Single changes to a nanobody against a FluMu N-terminal domain-containing protein

The target was a Mu-like prophage FluMu N-terminal domain-containing protein from Alteromonadaceae, and the binder was a 126-residue nanobody. All structures and binding outcomes here were computed, not measured.

Target sequence: MGHGVGPLQEPDMSETTDLTEYECVEPVSHNQKKYLPGAPISLSGKDAAPLLEIKAIKAPDVKTEPVAPVLSELEQLLAVIPDVIEDKANLTGSGLPLVEALTDAVGFDVSADMRNEAWTAFQAKDAE

Starting nanobody: QVQLVESGGGLVQAGDSLRLSCAASGRTRSIILMAWFRQAPGKEREFVAAITAVGGNTYYADSVRGRFTISKDNAKNTVNLRMNSLKSEDTAIYYCAAITRPNNLNLYSPEAYDYWGQGTQVTVSS

Modelled complex:
């Protein structure tokens, strides 16, 4: 069905809704969406309290870290391009870095689309 | 070879603002991300903030989010850290760091960074 905003949350603090991410332990229905066990669900403290009490959801572990950021594949490609292009054997006839050379440098498969995106970004960065 | 030089540290009072700068030189084309770390006496070096060379995407430690702003000046190959609402807990040596090689490491970890500056002292008195 259509799922507009549900009943208004009580404005018990000045609040914009402050949401915390919990993990569902049992199937949960919230705002007309179903969540399976193991699924993340974002809830205000008010909405979470009854579900925590009956153990239908659980807080993340005290020591559970957010996923730490890592370099994207694009960023890893940008890191290797300066060295790759120093050797003309690593270039196409039109001067693009070869996909195979980039793959060897980063250690994951590089498509032509990825090479083209990285090359465009590298040239834009270099021109700055 | 990349060289990083920090500046802008000093003694300030709690509540003050301070701006740190990090100037990069050498093979700066290889830089894909620059960051600030800090180390207080007796503690390990901790991540503060980072910015990507492409896209200008920023990352902040929870302890500084909303108070510190990282930015870059591409024309000068510099990265700046505007530190507002300084607290005594912000007292540390601040280090600039850069990533110039691919890796799969946690960007909050010092091990992800292959170049470092010598650091600049920030002291926040109460």
């Amino acid at each position: 069905m259509g799922h507009g905003v549900g009943p208004l949350q009580e404005p018990d603090m000045s609040e914009t809704t402050d949401l915390t991410e919990y993990e569902c332990v049992e199937p949960v229905s919230h705002n007309q969406k179903k969540y399976l066990p193991g699924a993340p669900i974002s809830l205000s403290g008010k909405d979470a309290a009854p579900l925590l009490e009956i153990k239908a959801i659980k807080a993340p572990d005290v020591k559970t870290e957010p996923v730490a950021p890592v370099l994207s594949e694009l960023e890893q490609l940008l890191a290797v391009i300066p060295d790759v292009i120093e050797d003309k054997a690593n270039l196409t006839g039109s001067g693009l870095p070869l996909v195979e050379a980039l793959t060897d440098a980063v250690g994951f498969d590089v498509s032509a689309d990825m090479r083209n995106e990285a090359w465009t970004a590298f040239q834009a960065k270099d021109a700055e | 070879q990349v060289q990083l030089v920090e500046s802008g540290g000093g003694l300030v009072q709690a509540g003050d603002s301070l701006r740190l700068s990090c100037a990069a030189s050498g093979r700066t084309r290889s830089i894909i991300l620059m960051a600030w770390f800090r180390q207080a006496p007796g503690k390990e070096r901790e991540f503060v903030a980072a910015i990507t060379a492409v896209g200008g995407n920023t990352y902040y430690a929870d302890s500084v989010r909303g108070r510190f702003t990282i930015s870059k000046d591409n024309a000068k190959n510099t990265v700046n850290l505007r530190m507002n609402s300084l607290k005594s807990e912000d007292t540390a040596i601040y280090y600039c760091a850069a990533i110039t090689r691919p890796n799969n490491l946690n960007l909050y970890s010092p091990e992800a960074y292959d170049y470092w500056g010598q650091g600049t002292q920030v002291t926040v008195s109460s």

Residues are numbered sequentially along each chain, not by an antibody scheme.

The starting design sat across a target loop, Ala68 to Leu71, and the neighboring helices. In CDR1, Arg27 formed salt bridges with target Asp83 and Glu86, Arg29 paired with target Asp126, and Ile32 lay against the helix carrying Leu78. In CDR2, Val54 rested on target Leu78 and Lys125, and Tyr59 on Pro69. In CDR3, Pro102 and Asn104 met target Gln76, while Leu107 ran along the target loop. Framework Asn74 hydrogen-bonded to target Glu128. This design served as the first lead.

1. Against the starting design, L107M was predicted to make a far poorer binder. Leu107 in CDR3 had shared a backbone hydrogen bond with target Pro69 and packed against Pro69, Val70 and Leu71. The mutant could not be placed reliably on the target. Methionine is also hydrophobic, so its unbranched, flexible shape may have been the problem.

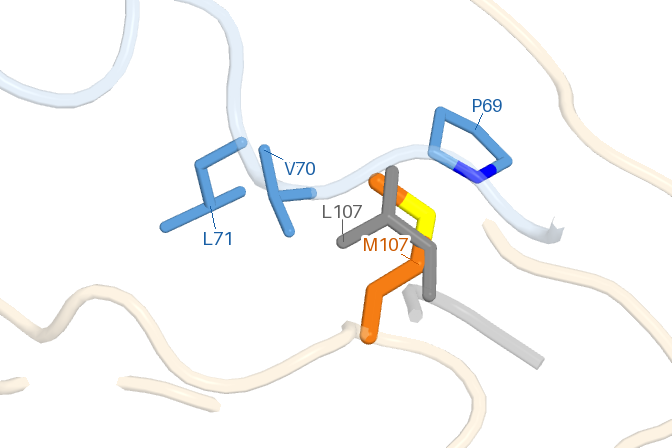
L107M beside target Pro69, Val70 and Leu71, with the old side chain gray, the new one orange and target residues blue. The close-ups each come from a single predicted structure, whose polar contacts are dashed; only those that persist from model to model count as bonds in the text.

2. With N103Q, the binder appeared in the model to bind far less tightly. Asn103 in CDR3 had only grazed target Leu71 and Gln76, yet lengthening it by a methylene left no trustworthy pose. Such faint contacts did not explain the loss.

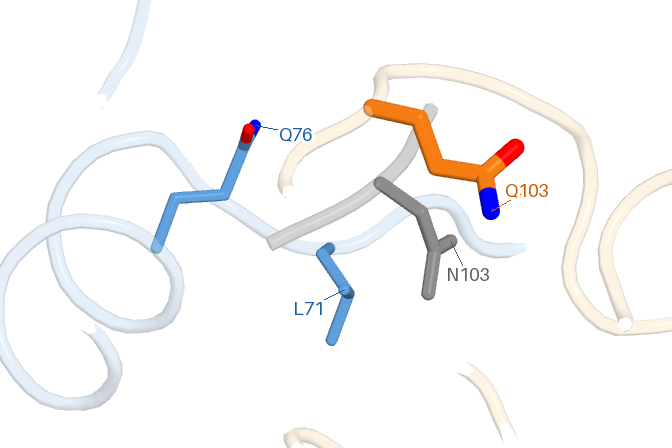
N103Q with target Leu71 and Gln76.

3. Modeling suggested that I32V brought a large gain in affinity. Ile32 in CDR1 had packed against target Leu71, Glu75, Leu78 and Ala79. Valine kept the hydrophobic partners without Glu75, and binder Tyr108 picked up target Ala68. Valine is isoleucine minus a methylene, so it may have let the loop settle more comfortably against the helix. This mutant became the current lead.

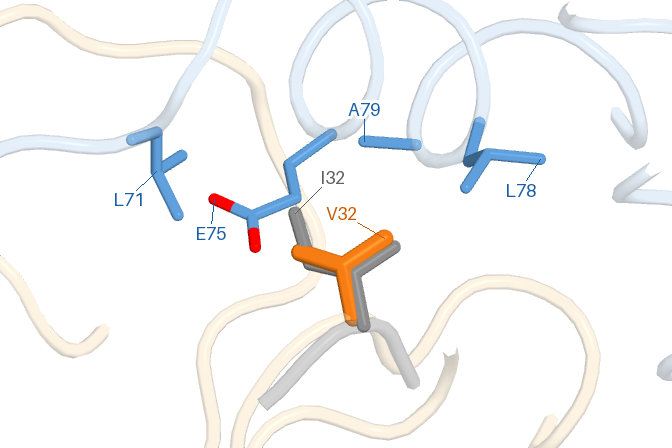
I32V among target Leu71, Glu75, Leu78 and Ala79.

4. The L105E mutant was predicted to bind more strongly than the current lead. Both side chains at this CDR3 position merely brushed target Pro69 and Val70, so the contacts offered no explanation. Glutamate may simply suit a position facing water better than leucine does. The change was carried forward alongside I32V.

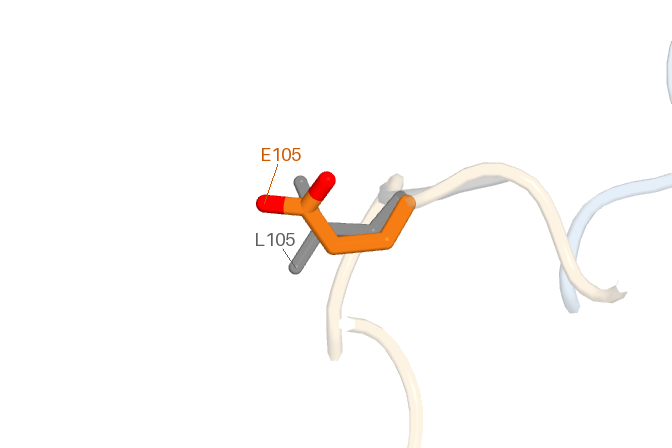
L105E, with no target residue near enough to be drawn.

5. For Y59E, the predicted outcome was a large loss of affinity. Tyr59 in CDR2 had rested on target Pro69, whereas glutamate made no lasting contact. An aromatic ring offers proline a flat surface to stack against, which a carboxylate probably could not replace.

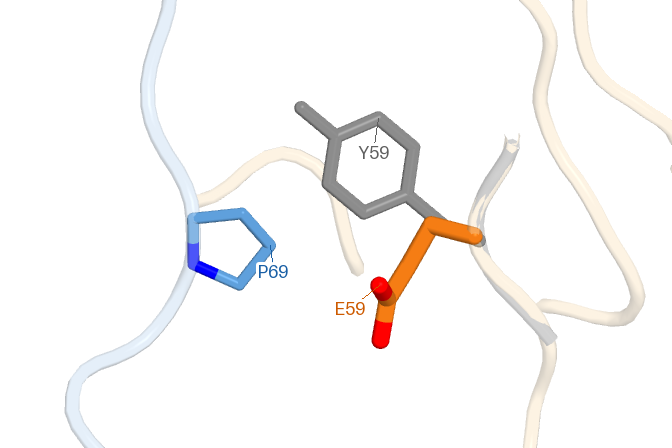
Y59E with target Pro69.

6. According to the prediction, the N103E mutant bound far worse than the current lead. Asn103 had still been only lightly touching target Leu71 and Gln76, and the mutant gave no dependable pose. Neutral glutamine had fared similarly, so charge alone was an unlikely cause. The short asparagine may have helped shape CDR3.

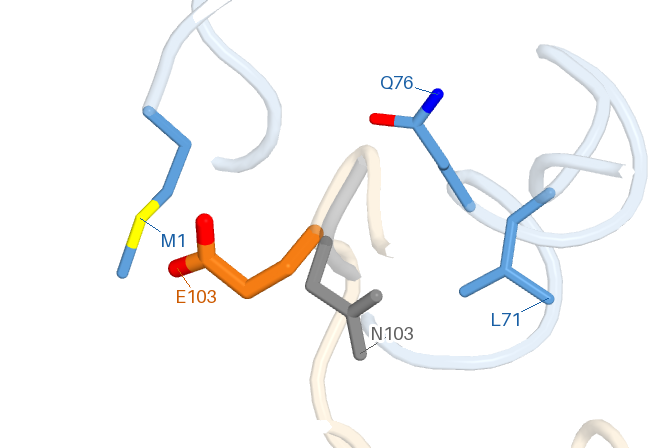
N103E with target Met1, Leu71 and Gln76.

7. Set against the current lead, P102D was predicted to leave a much poorer binder. Pro102 in CDR3 had packed against target Gln76 and Val80, and with aspartate the model found no convincing placement. The change removed a ring that restrains the backbone and put a charge where a nonpolar contact had been. Either could have mattered.

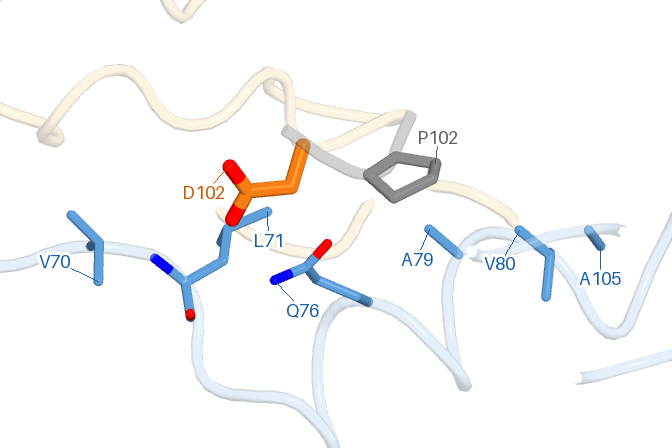
P102D laid onto the earlier design's pose, with target Leu71, Gln76, Val80 and Ala105 among the residues drawn.

8. With P102K, the modeled binder held the target much less tightly. Lysine kept proline's contacts with target Gln76 and Val80 and reached on to Ala105 and Val106. Elsewhere, binder Arg29 lost its packing against target Pro82. The longer reach apparently did not make up for proline's compact rigidity.

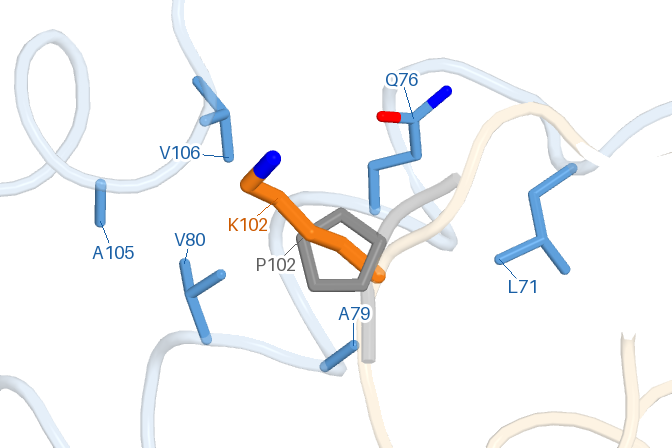
P102K near target Gln76, Val80, Ala105 and Val106.

9. Modeling suggested that, upon S30N, the binder gained affinity. Ser30 in CDR1 had scarcely reached target Ala79 and Pro82. Asparagine packed against Pro82 and hydrogen-bonded to Asp83 and to the backbone of Ala79. Its amide seemed to have the length and hydrogen-bond donor that these partners called for. S30N joined I32V and L105E in the current lead.

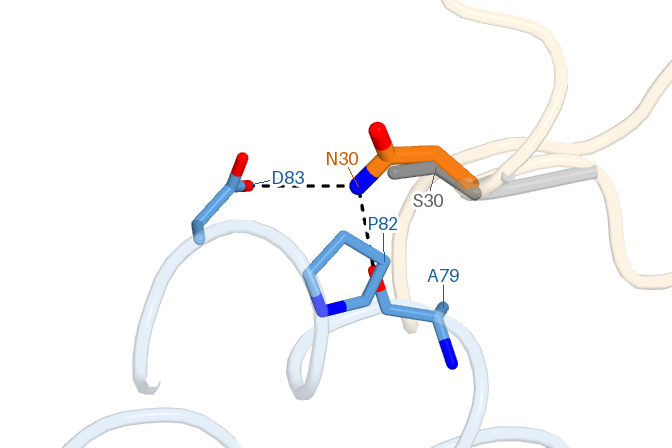
S30N beside target Ala79, Pro82 and Asp83.

10. The P102V mutant was computed to bind far less strongly than the current lead. Valine kept the contact with target Gln76 but lost Val80. Acidic, basic and now small hydrophobic replacements had all fared badly, which pointed to proline's ring and its hold on CDR3 geometry.

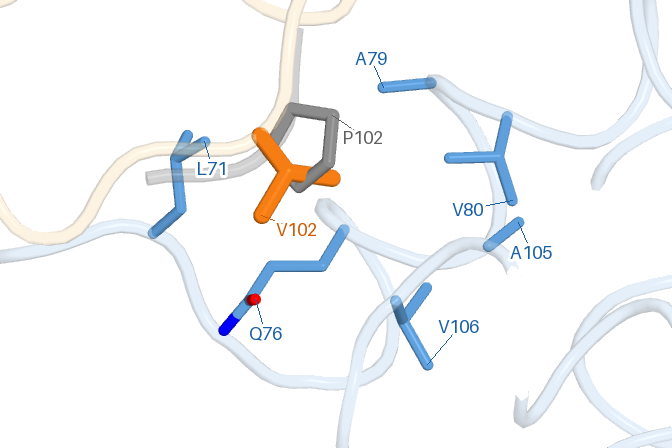
P102V with target Gln76, Val80 and neighboring residues.

11. For V32L, the prediction was a steep drop in affinity. In the current lead, Val32 lay against target Leu71, Leu78, Ala79 and, once again, Glu75. The leucine mutant had no reliable pose. Leucine matches isoleucine in size but branches farther from the backbone, so the order of valine, then isoleucine, then leucine suggested a tight site sensitive to both bulk and shape.

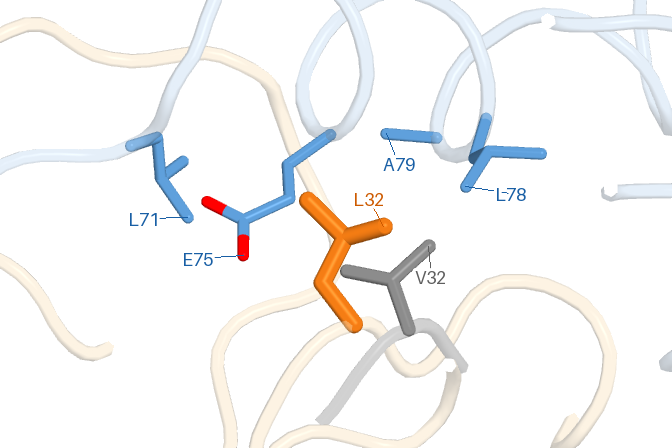
V32L among target Leu71, Glu75, Leu78 and Ala79.

12. According to the prediction, N30D bound far worse than the current lead. Aspartate still packed against target Pro82 but lost the hydrogen bonds to Ala79 and Asp83. Binder Asn74 also lost its hydrogen bond to target Glu128, though Tyr108 gained contact with target Ala68. Aspartate has nearly asparagine's shape, but it lacks the side-chain donor and probably repelled Asp83.

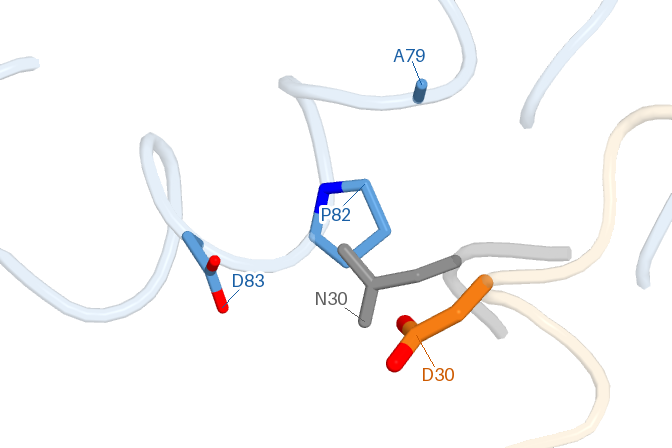
N30D beside target Ala79, Pro82 and Asp83.

13. Against the current lead, L107A was predicted to give a far weaker binder. Alanine kept the backbone hydrogen bond and packing with target Pro69 but no longer reached Val70 or Leu71. Binder Tyr108 gained target Ala68, as it had in both better and worse mutants. Together with L107M, this suggested that the target loop needed leucine's particular bulk and branching.

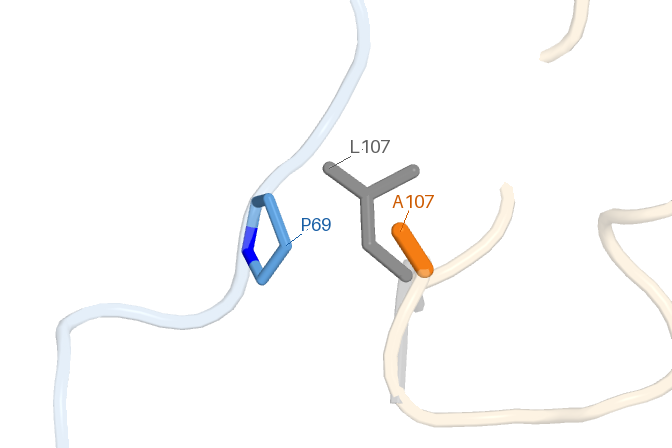
L107A with target Pro69, the old binder laid onto the new pose.

14. With L33M, the binder appeared in the model to bind about as tightly as before. Leu33 in CDR1 had just skimmed target Leu71, and methionine skimmed Glu75 as well. Neither engaged the target firmly, which may be why the swap mattered so little. The current lead kept Leu33.

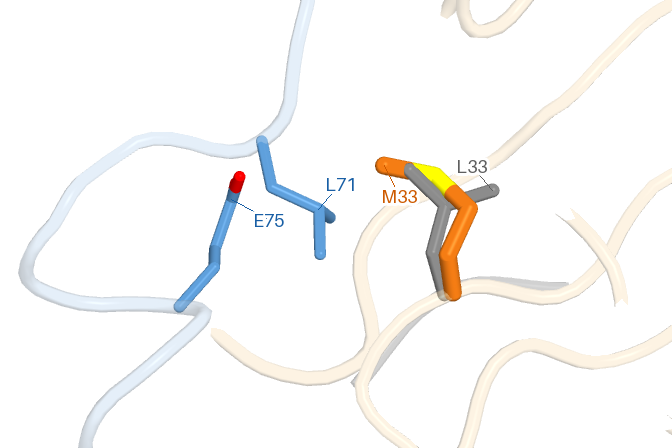
L33M with target Leu71 and Glu75.

15. Modeling suggested that R27F cost the binder a great deal of affinity. Arg27 in CDR1 had formed salt bridges with target Asp83 and Glu86, but phenylalanine found no stable partner and the pose shifted. Binder Arg29 lost its packing on target Pro82 and Phe122 and its backbone hydrogen bond to Lys125. New contacts from binder Asn30 to target Asp83, and from binder Asn57 to target Glu75, did not compensate. The positive charge had probably anchored CDR1 on this acidic patch.

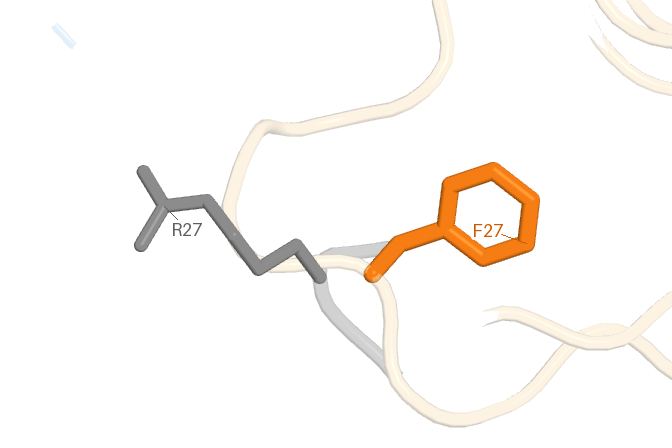
R27F, with the old binder laid onto the new pose and no target residue close enough to be drawn.

16. The A53D mutant was predicted to bind about as strongly as the current lead. Ala53 in CDR2 had packed against target Lys125, and aspartate formed a salt bridge with it instead. An ion pair may only just repay the cost of taking its charges out of water. The change was not kept.

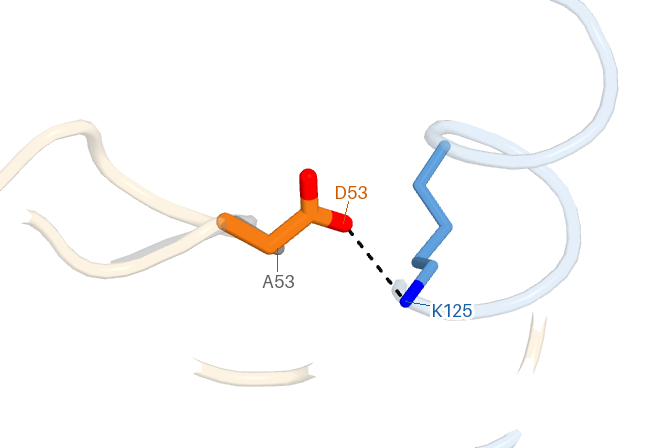
A53D with target Lys125.

17. For N30V, the predicted outcome was a loss of affinity. Valine kept the packing against target Pro82 but not the hydrogen bonds to Ala79 and Asp83, and binder Arg29 lost contact with target Pro82 and Phe122. The loss was milder than with aspartate, consistent with both lacking the donor but only aspartate adding repulsion. Asn30 stayed.

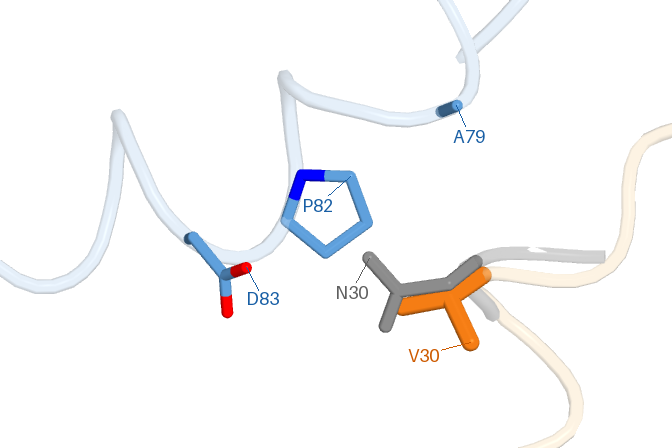
N30V beside target Ala79, Pro82 and Asp83.

The best design overall was S30N/I32V/L105E. It was predicted to bind far better than the starting nanobody, and its interface was modeled with confidence.

Final nanobody: QVQLVESGGGLVQAGDSLRLSCAASGRTRNIVLMAWFRQAPGKEREFVAAITAVGGNTYYADSVRGRFTISKDNAKNTVNLRMNSLKSEDTAIYYCAAITRPNNENLYSPEAYDYWGQGTQVTVSS

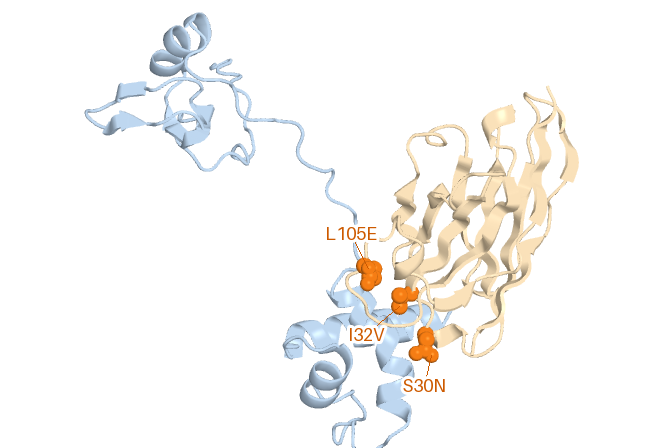
The whole final complex, with the target pale blue, the binder pale orange and the side chains that differ from the start as orange spheres.

Taken together, the predictions favored a binder that met the target's acidic patch with positive charge and hydrogen-bond donors, and its nonpolar surfaces with closely fitted side chains. In CDR1, that meant Arg27 facing target Asp83 and Glu86, the Asn30 amide facing Ala79 and Asp83, and a small, beta-branched Val32 against Leu71, Leu78 and Ala79. Along the target's Pro69 to Leu71 loop, they favored an aromatic Tyr59 and a branched Leu107. They also favored a rigid Pro102 against target Gln76 and Val80, with a short Asn103 beside it. At the edge of the binder's interface, glutamate beat leucine at 105, and positions 33 and 53 tolerated the changes tried. Binder Arg29, Val54 and Asn104 also contacted the target but were never varied.

The predictions argued against removing the charge at binder position 27, losing the donor at 30 (above all to an acid), enlarging 32 or 103, putting an acid in place of the ring at 59, and replacing Pro102 or Leu107, even with other hydrophobic residues.